The site on this archaeal thioredoxin posed a mixed chemical problem: a binder had to cover a hydrophobic patch on the helices while accommodating the many acidic side chains around it, which are costly to bury without a partner. The starting binder was a nanobody, numbered here sequentially rather than by an antibody scheme. All structures and binding effects below were predicted, not measured.

Target sequence: MVFQELVTDLDLSNHDNFVKNDFSVVHYFSDAKMDCLCVLPIFEGIAEEFNGKAQFGKVNIEEAEDVAKKHKVLRVPSILFFKKGNVIDRIEKFNSEDALRDKISCLL

Starting nanobody: EVQLVESGGGLVQTGDSLRLSCAASGSLGIIYLGAWFRQAPGKQRELVARVSSVGKAKYADFAKVRFTISRDTAKQTVYLQMSSLRPEDTAVYYCAVFTRSGPYWGQGTQVTVSS

This is the structural model for those sequences.
């Protein structure tokens, strides 16, 4: 088995094209926030679980501030759910892996 | 229980190099991120560097020229090579690894850089 990262690094150059897919899940984070670093491995595991059913991306808000502002990301960690370029839901207070899994399953 | 054991800290002079090591005492499963943090007296703990499971590294601005993070997946070990050390690098350095079930922390190792 070969480990690979299923969560795409997003910035201003690729974010808008990435979220035009049928269903995309995007984690907005900061390396300065411990809570965000704790979510990264959870998000990777969830991306592996839903591989082929949704696309997964992440945005470092220190490196892509414009993207975060455009989508009104006021706190991190935040997870936004896109369908065909439109935000259809968001999590602005991360709770648990189970809550994230349930949300994704509901929105599929 | 599984613990992270740091080594390699100490007292050195400006311009010196140090290599910090951090190894798990038992099996942790998949380590998605290995990381080093530091905390100077009176300051908040800050990220120095992190390295992903595929070897992609990210550095704080103060570290990206002078420090190199790496990992040995088979040994569950994370390294921080520090060169051209300066007095402002004086801090307690903490290793962390991030797994799906949560983070693990070392107890910290003191690095002191004298003039």
């Amino acid at each position: 088995m070969v480990f690979q990262e299923l969560v795409t690094d997003l910035d201003l150059s690729n974010h808008d094209n990435f979220v035009k897919n049928d269903f995309s899940v995007v984690h907005y984070f900061s390396d300065a926030k411990m809570d965000c670093l704790c979510v990264l491995p959870i998000f990777e595991g969830i991306a592996e679980e839903f591989n082929g059913k949704a696309q997964f991306g992440k945005v470092n808000i220190e490196e892509a501030e414009d993207v975060a502002k455009k989508h009104k990301v006021l706190r991190v960690p935040s997870i936004l759910f896109f369908k065909k370029g439109n935000v259809i839901d968001r999590i602005e207070k991360f709770n648990s892996e189970d809550a994230l899994r349930d949300k994704i399953s509901c929105l599929l | 229980e599984v613990q992270l054991v740091e080594s390699g800290g100490g007292l050195v002079q400006t311009g010196d190099s140090l290599r910090l090591s951090c190894a798990a005492s038992g099996s942790l499963g998949i380590i998605y991120l290995g990381a080093w943090f530091r905390q100077a007296p009176g300051k908040q703990r800050e990220l120095v560097a992190r390295v992903s499971s595929v070897g992609k590294a990210k550095y704080a601005d103060f570290a990206k020229v002078r420090f190199t993070i790496s990992r040995d997946t088979a040994k569950q070990t994370v390294y921080l090579q520090m060169s051209s050390l300066r007095p402002e690098d004086t801090a307690v350095y903490y290793c962390a690894v991030f797994t799906r079930s949560g983070p693990y922390w070392g107890q910290g190792t003191q690095v002191t850089v004298s003039s």

Initially, nanobody Phe37, Phe98, Pro103 and Trp105 covered target Met34, Leu37 and Cys38, while arginines and lysines met the surrounding carboxylates. Each variant was compared with the reference, the best design up to that point.

## Variant 1: I30P/S53Y

In CDR1, Ile30 lay against target Phe3, while Ser53 in CDR2 only grazed target Glu5. Together, I30P/S53Y were predicted to improve binding, and the variant became the reference. Pro30 contacted target Met1, Val2 and Phe3, and Tyr53 met Phe3 and Glu5. Broader coverage may have helped, though neither swap could be credited alone.

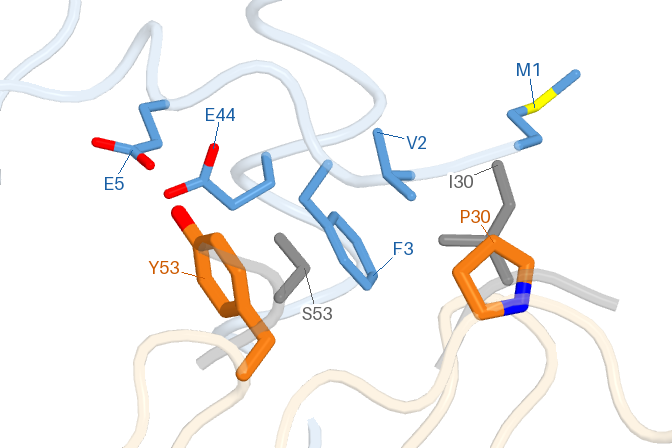
I30P/S53Y near target Met1, Val2, Phe3 and Glu5, with old side chains gray, new ones orange and target residues blue. Only one of the repeated predictions is pictured each time, with dashes for its possible hydrogen bonds; the description keeps to bonds found in a majority of the models.

## Variant 2: F98M

F98M replaced the CDR3 ring resting on target Met34, Leu37 and Cys38. The predicted effect was strongly negative. No reliable pose emerged, so it is only an inference that flexible methionine covered the patch less well than a rigid ring.

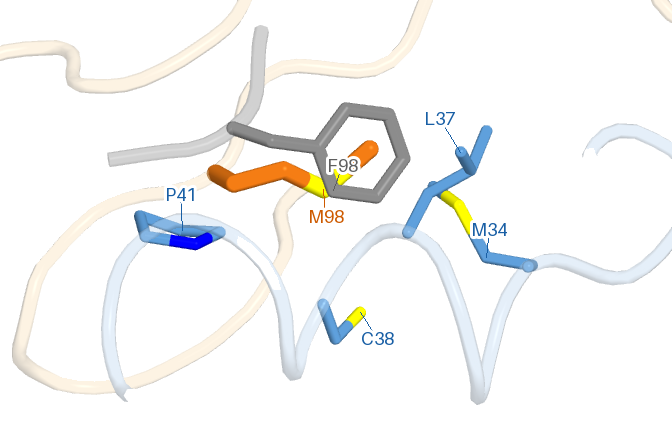
F98M beside target Met34, Leu37, Cys38 and Pro41.

## Variant 3: P30H

P30H exchanged the proline lying against the target's first three residues. The swap was predicted to be neutral, and proline stayed. His30 found no lasting partner, suggesting that the proline's contacts were dispensable or offset by small gains elsewhere.

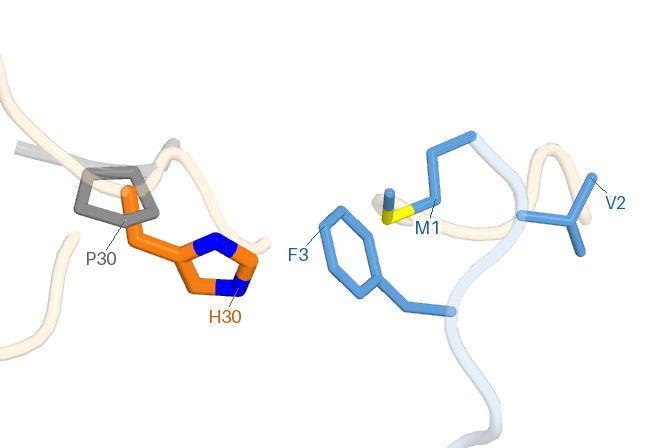
P30H with target Met1, Val2 and Phe3.

## Variant 4: Y53L

Y53L put an aliphatic side chain where tyrosine had touched target Phe3 and Glu5. The modelled interaction got weaker. Leu53 kept both partners and added target Gln4, while nanobody Pro30 lost target Met1, so the contacts offered no clear explanation.

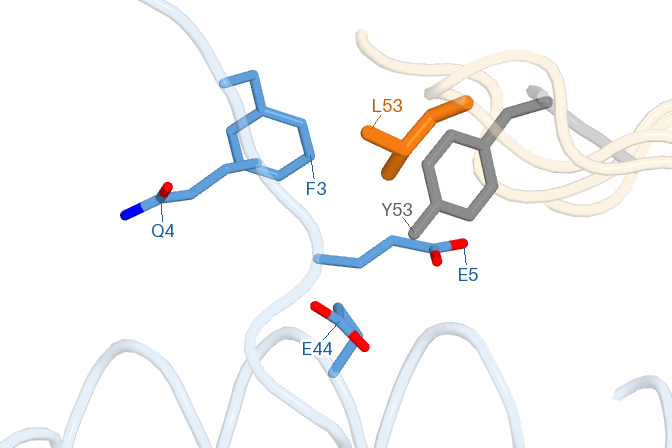
Y53L near target Phe3, Gln4, Glu5 and Glu44.

## Variant 5: K58H

In the reference, CDR2 Lys58 formed a salt bridge with target Asp31. K58H was predicted to impair binding. His58 hydrogen-bonded to target Asp31 and Glu63, but a mostly uncharged imidazole probably could not replace lysine's attraction to this acidic surface.

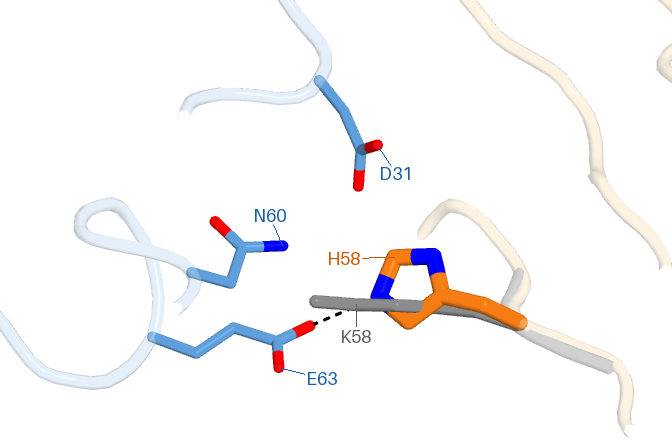
K58H near target Asp31, Asn60 and Glu63, with the old binder superimposed on the new pose.

## Variant 6: Y53D

Y53D substituted a carboxylate for the ring contacting target Phe3 and Glu5. This was predicted to be highly deleterious. Asp53 merely brushed target Val2 and Phe3, and its charge was probably unwelcome near target Glu5 and Glu44.

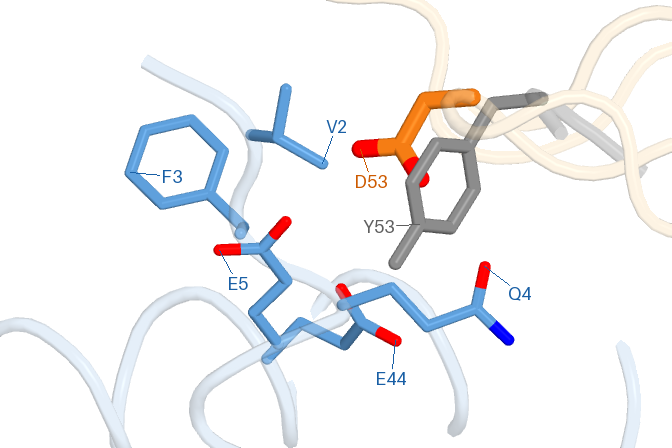
Y53D with target Val2, Phe3, Glu5 and Glu44.

## Variant 7: I31H

I31H changed a CDR1 isoleucine that scarcely reached target Phe3. The predicted effect was positive, and the swap was carried forward. His31 settled against target Glu44 and Glu48, hydrogen-bonding to the latter, while nanobody Pro30 and Tyr32 lost contact with target Phe3. A polar ring engaging the acidic helix apparently outweighed those losses.

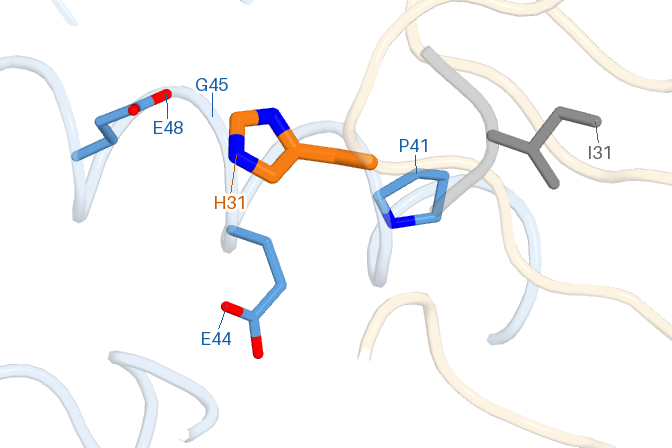
I31H near target Glu44, Gly45 and Glu48, with the old binder overlaid on the new pose.

## Variant 8: S52G

S52G removed a CDR2 side chain that touched and hydrogen-bonded to target Glu5. Predicted binding hardly changed, so serine remained. Gly52 made no persistent contact, and nanobody Tyr53 lost its hydrogen bond to target Glu44. Such bonds may gain little over those that water supplies.

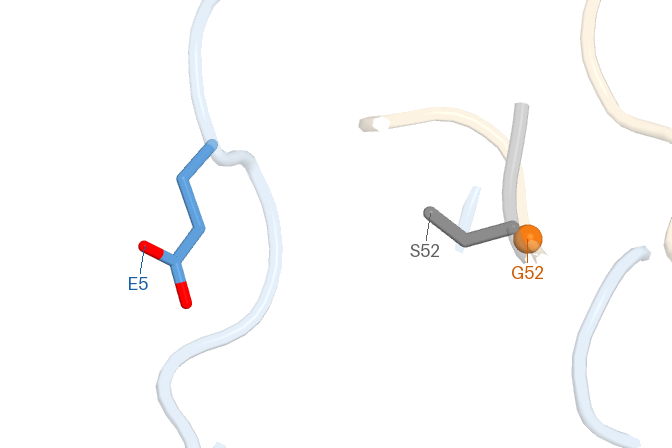
S52G beside target Glu5.

## Variant 9: G34L

G34L enlarged a CDR1 glycine that had no stable contact with the target. The modelled interaction got stronger, making this the new reference. Nanobody Leu34 had no steady partner either, so contacts did not explain the gain. It may have supported the loop from within the nanobody.

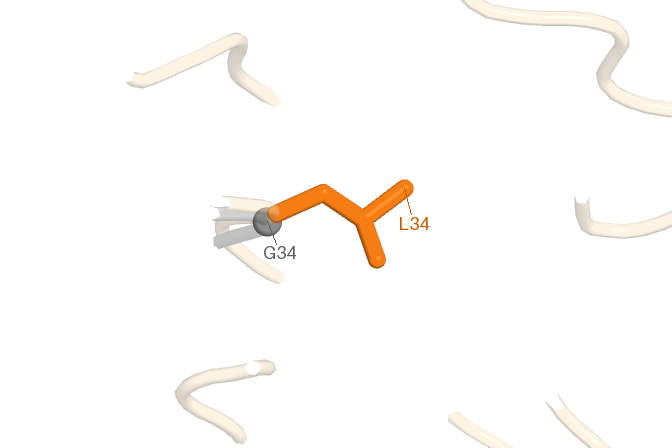
G34L, with no target residue near enough to show.

## Variant 10: V54A/R100F

Nanobody Val54 rested on target Gln4 and Glu5. Arg100 in CDR3 lay along target Ile42 and Gly45 and formed salt bridges with Glu49 and Glu97, despite the target's nearby Arg101. V54A/R100F was predicted to impair binding severely. Ala54 made only glancing contacts, and Phe100 retained just target Ile42. Losing the salt bridges was a plausible cause, but the swaps were not tested separately.

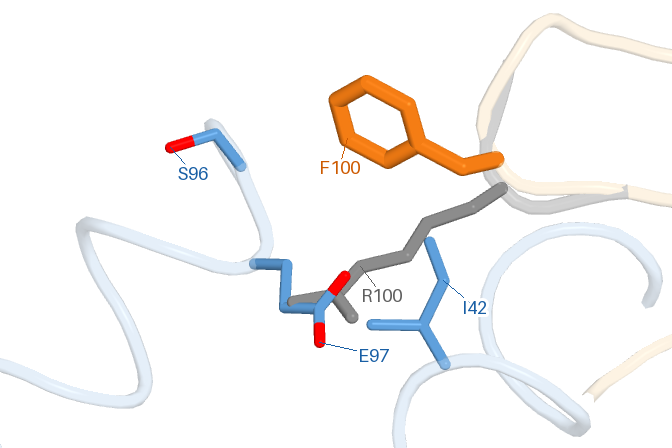
R100F near target Ile42, Ser96 and Glu97, with the old binder superimposed on the new pose.

## Variant 11: R50K

R50K altered the CDR2 arginine paired with target Asp31. The predicted effect was neutral, and the reference stood. Lys50 preserved the salt bridge, suggesting that either cation could serve.

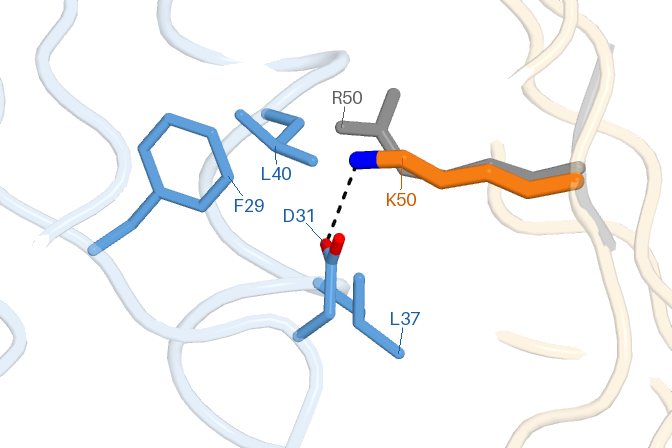
R50K with target Phe29, Asp31, Leu37 and Leu40.

## Variant 12: Y53F

By now, nanobody Tyr53 lay against target Glu5 and Glu44, hydrogen-bonding to Glu44. Y53F deleted its hydroxyl. The modelled interaction held steady, and tyrosine was retained. Phe53 touched both glutamates and target Gln4, so the hydrogen bond appeared unnecessary.

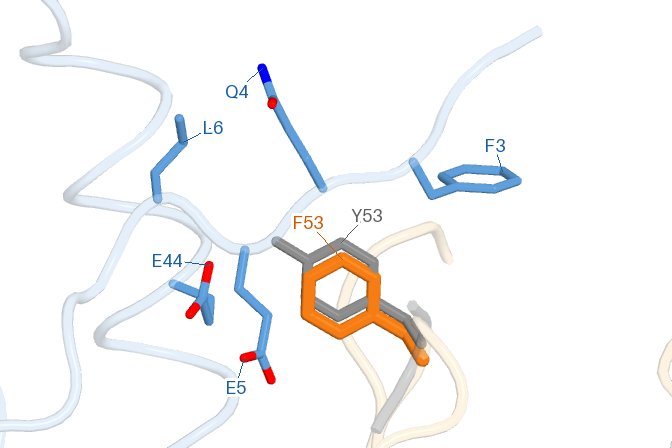
Y53F beside target Gln4, Glu5 and Glu44.

## Variant 13: H31Y/R100K

H31Y/R100K replaced the histidine on target Glu44, Gly45 and Glu48 and the arginine bridging target Glu49 and Glu97. The pair was predicted to be neutral and was not adopted. Tyr31 kept the Glu48 hydrogen bond and added target Leu6 and Pro41, while Lys100 touched Pro41 and bridged only to Glu97. Both swaps may have been harmless, or their effects may have cancelled.

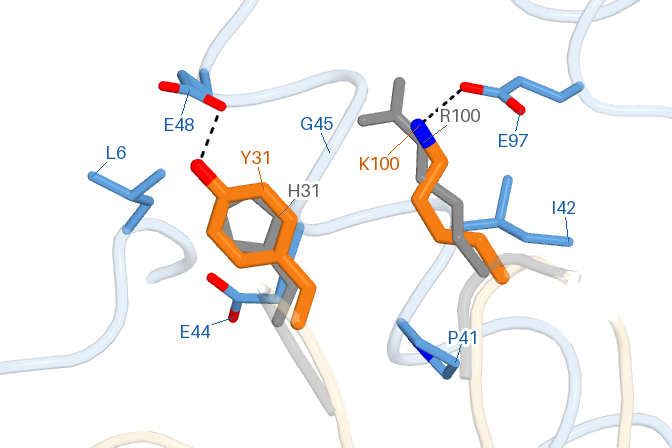
H31Y/R100K near target Leu6, Pro41, Glu44, Glu48 and Glu97.

## Variant 14: R100H

R100H changed that same arginine alone, with its links to target Ile42, Gly45, Glu49 and Glu97. Predicted binding stayed about level, and arginine remained. His100 touched and hydrogen-bonded to target Glu97. The salt bridges thus seemed replaceable, perhaps because histidine kept a polar link while easing repulsion from target Arg101.

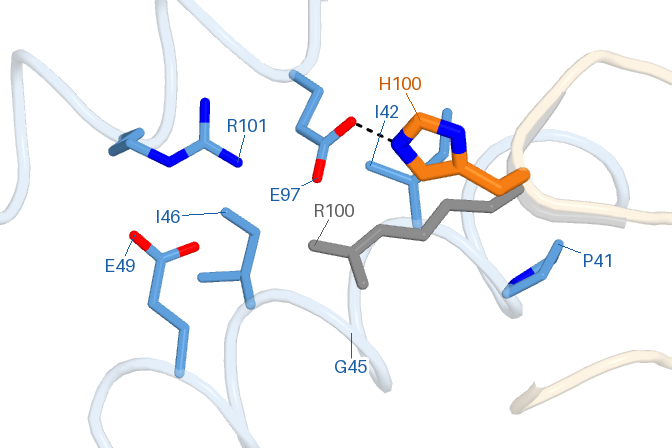
R100H with target Ile42, Glu49, Glu97 and Arg101.

## Variant 15: R50N

R50N put a short amide in place of the arginine paired with target Asp31. The predicted effect was negative. Asn50 hydrogen-bonded to Asp31, while nanobody His31 and Ser52 lost their hydrogen bonds to the target. Given the tolerance for lysine, positive charge probably mattered here.

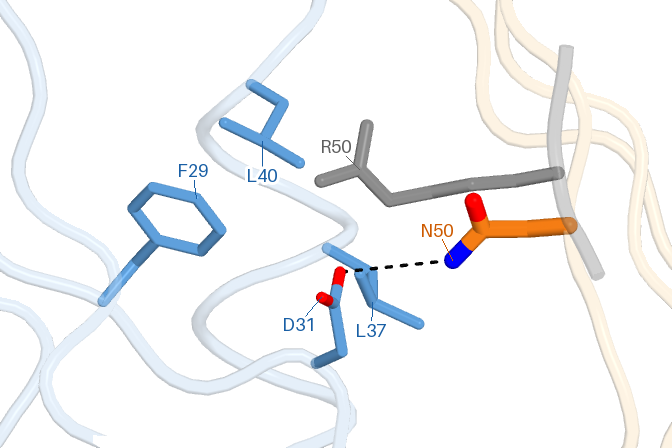
R50N near target Phe29, Asp31, Leu37 and Leu40.

## Variant 16: Y53S

Y53S restored the original serine where tyrosine contacted target Glu5 and Glu44. The swap was predicted to be neutral, leaving the reference unchanged. Ser53 had no consistent partner, while nanobody His31 gained target Pro41. The ring therefore seemed dispensable in this background. Leucine and aspartate had been tried before I31H and G34L, so their penalties may have reflected that earlier setting or their own chemistry.

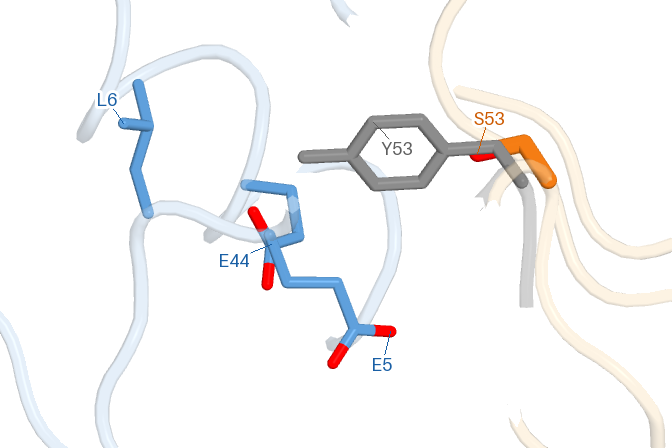
Y53S beside target Glu5, Leu6 and Glu44.

## What the predictions favored

The best design carried I30P/I31H/G34L/S53Y. It had a confidently modelled interface and was predicted to bind far better than the starting nanobody.

Final nanobody: EVQLVESGGGLVQTGDSLRLSCAASGSLGPHYLLAWFRQAPGKQRELVARVSYVGKAKYADFAKVRFTISRDTAKQTVYLQMSSLRPEDTAVYYCAVFTRSGPYWGQGTQVTVSS

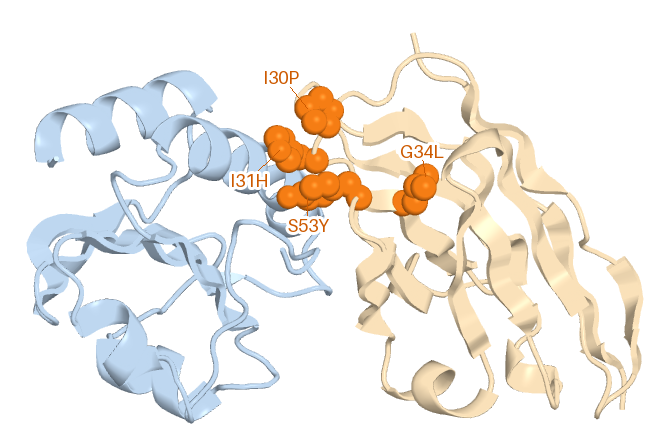
The whole final complex, with the target pale blue, the binder pale orange and side chains that differ from the start as orange spheres.

The predictions favored a hydrophobic core over target Met34, Leu37, Cys38 and Pro41, with phenylalanine strongly preferred to methionine at nanobody position 98. Nanobody Phe37, Pro103 and Trp105 completed that core but were never varied.

Around it, they favored partners for the acids: arginine or lysine at nanobody position 50 facing target Asp31, lysine over histidine at nanobody position 58, and a hydrogen-bonding ring at nanobody position 31 facing target Glu48. At nanobody position 100, arginine and histidine both served as partners for target Glu97. Nanobody Leu34 was preferred to glycine even without direct contact, whereas positions 30 and 52 tolerated the alternatives tried, and position 53 eventually accepted phenylalanine or serine.

The changes to avoid in the nanobody, by these predictions, were losing the ring at 98, removing the charge at 50 or 58, combining V54A with R100F, and placing leucine or especially aspartate at 53.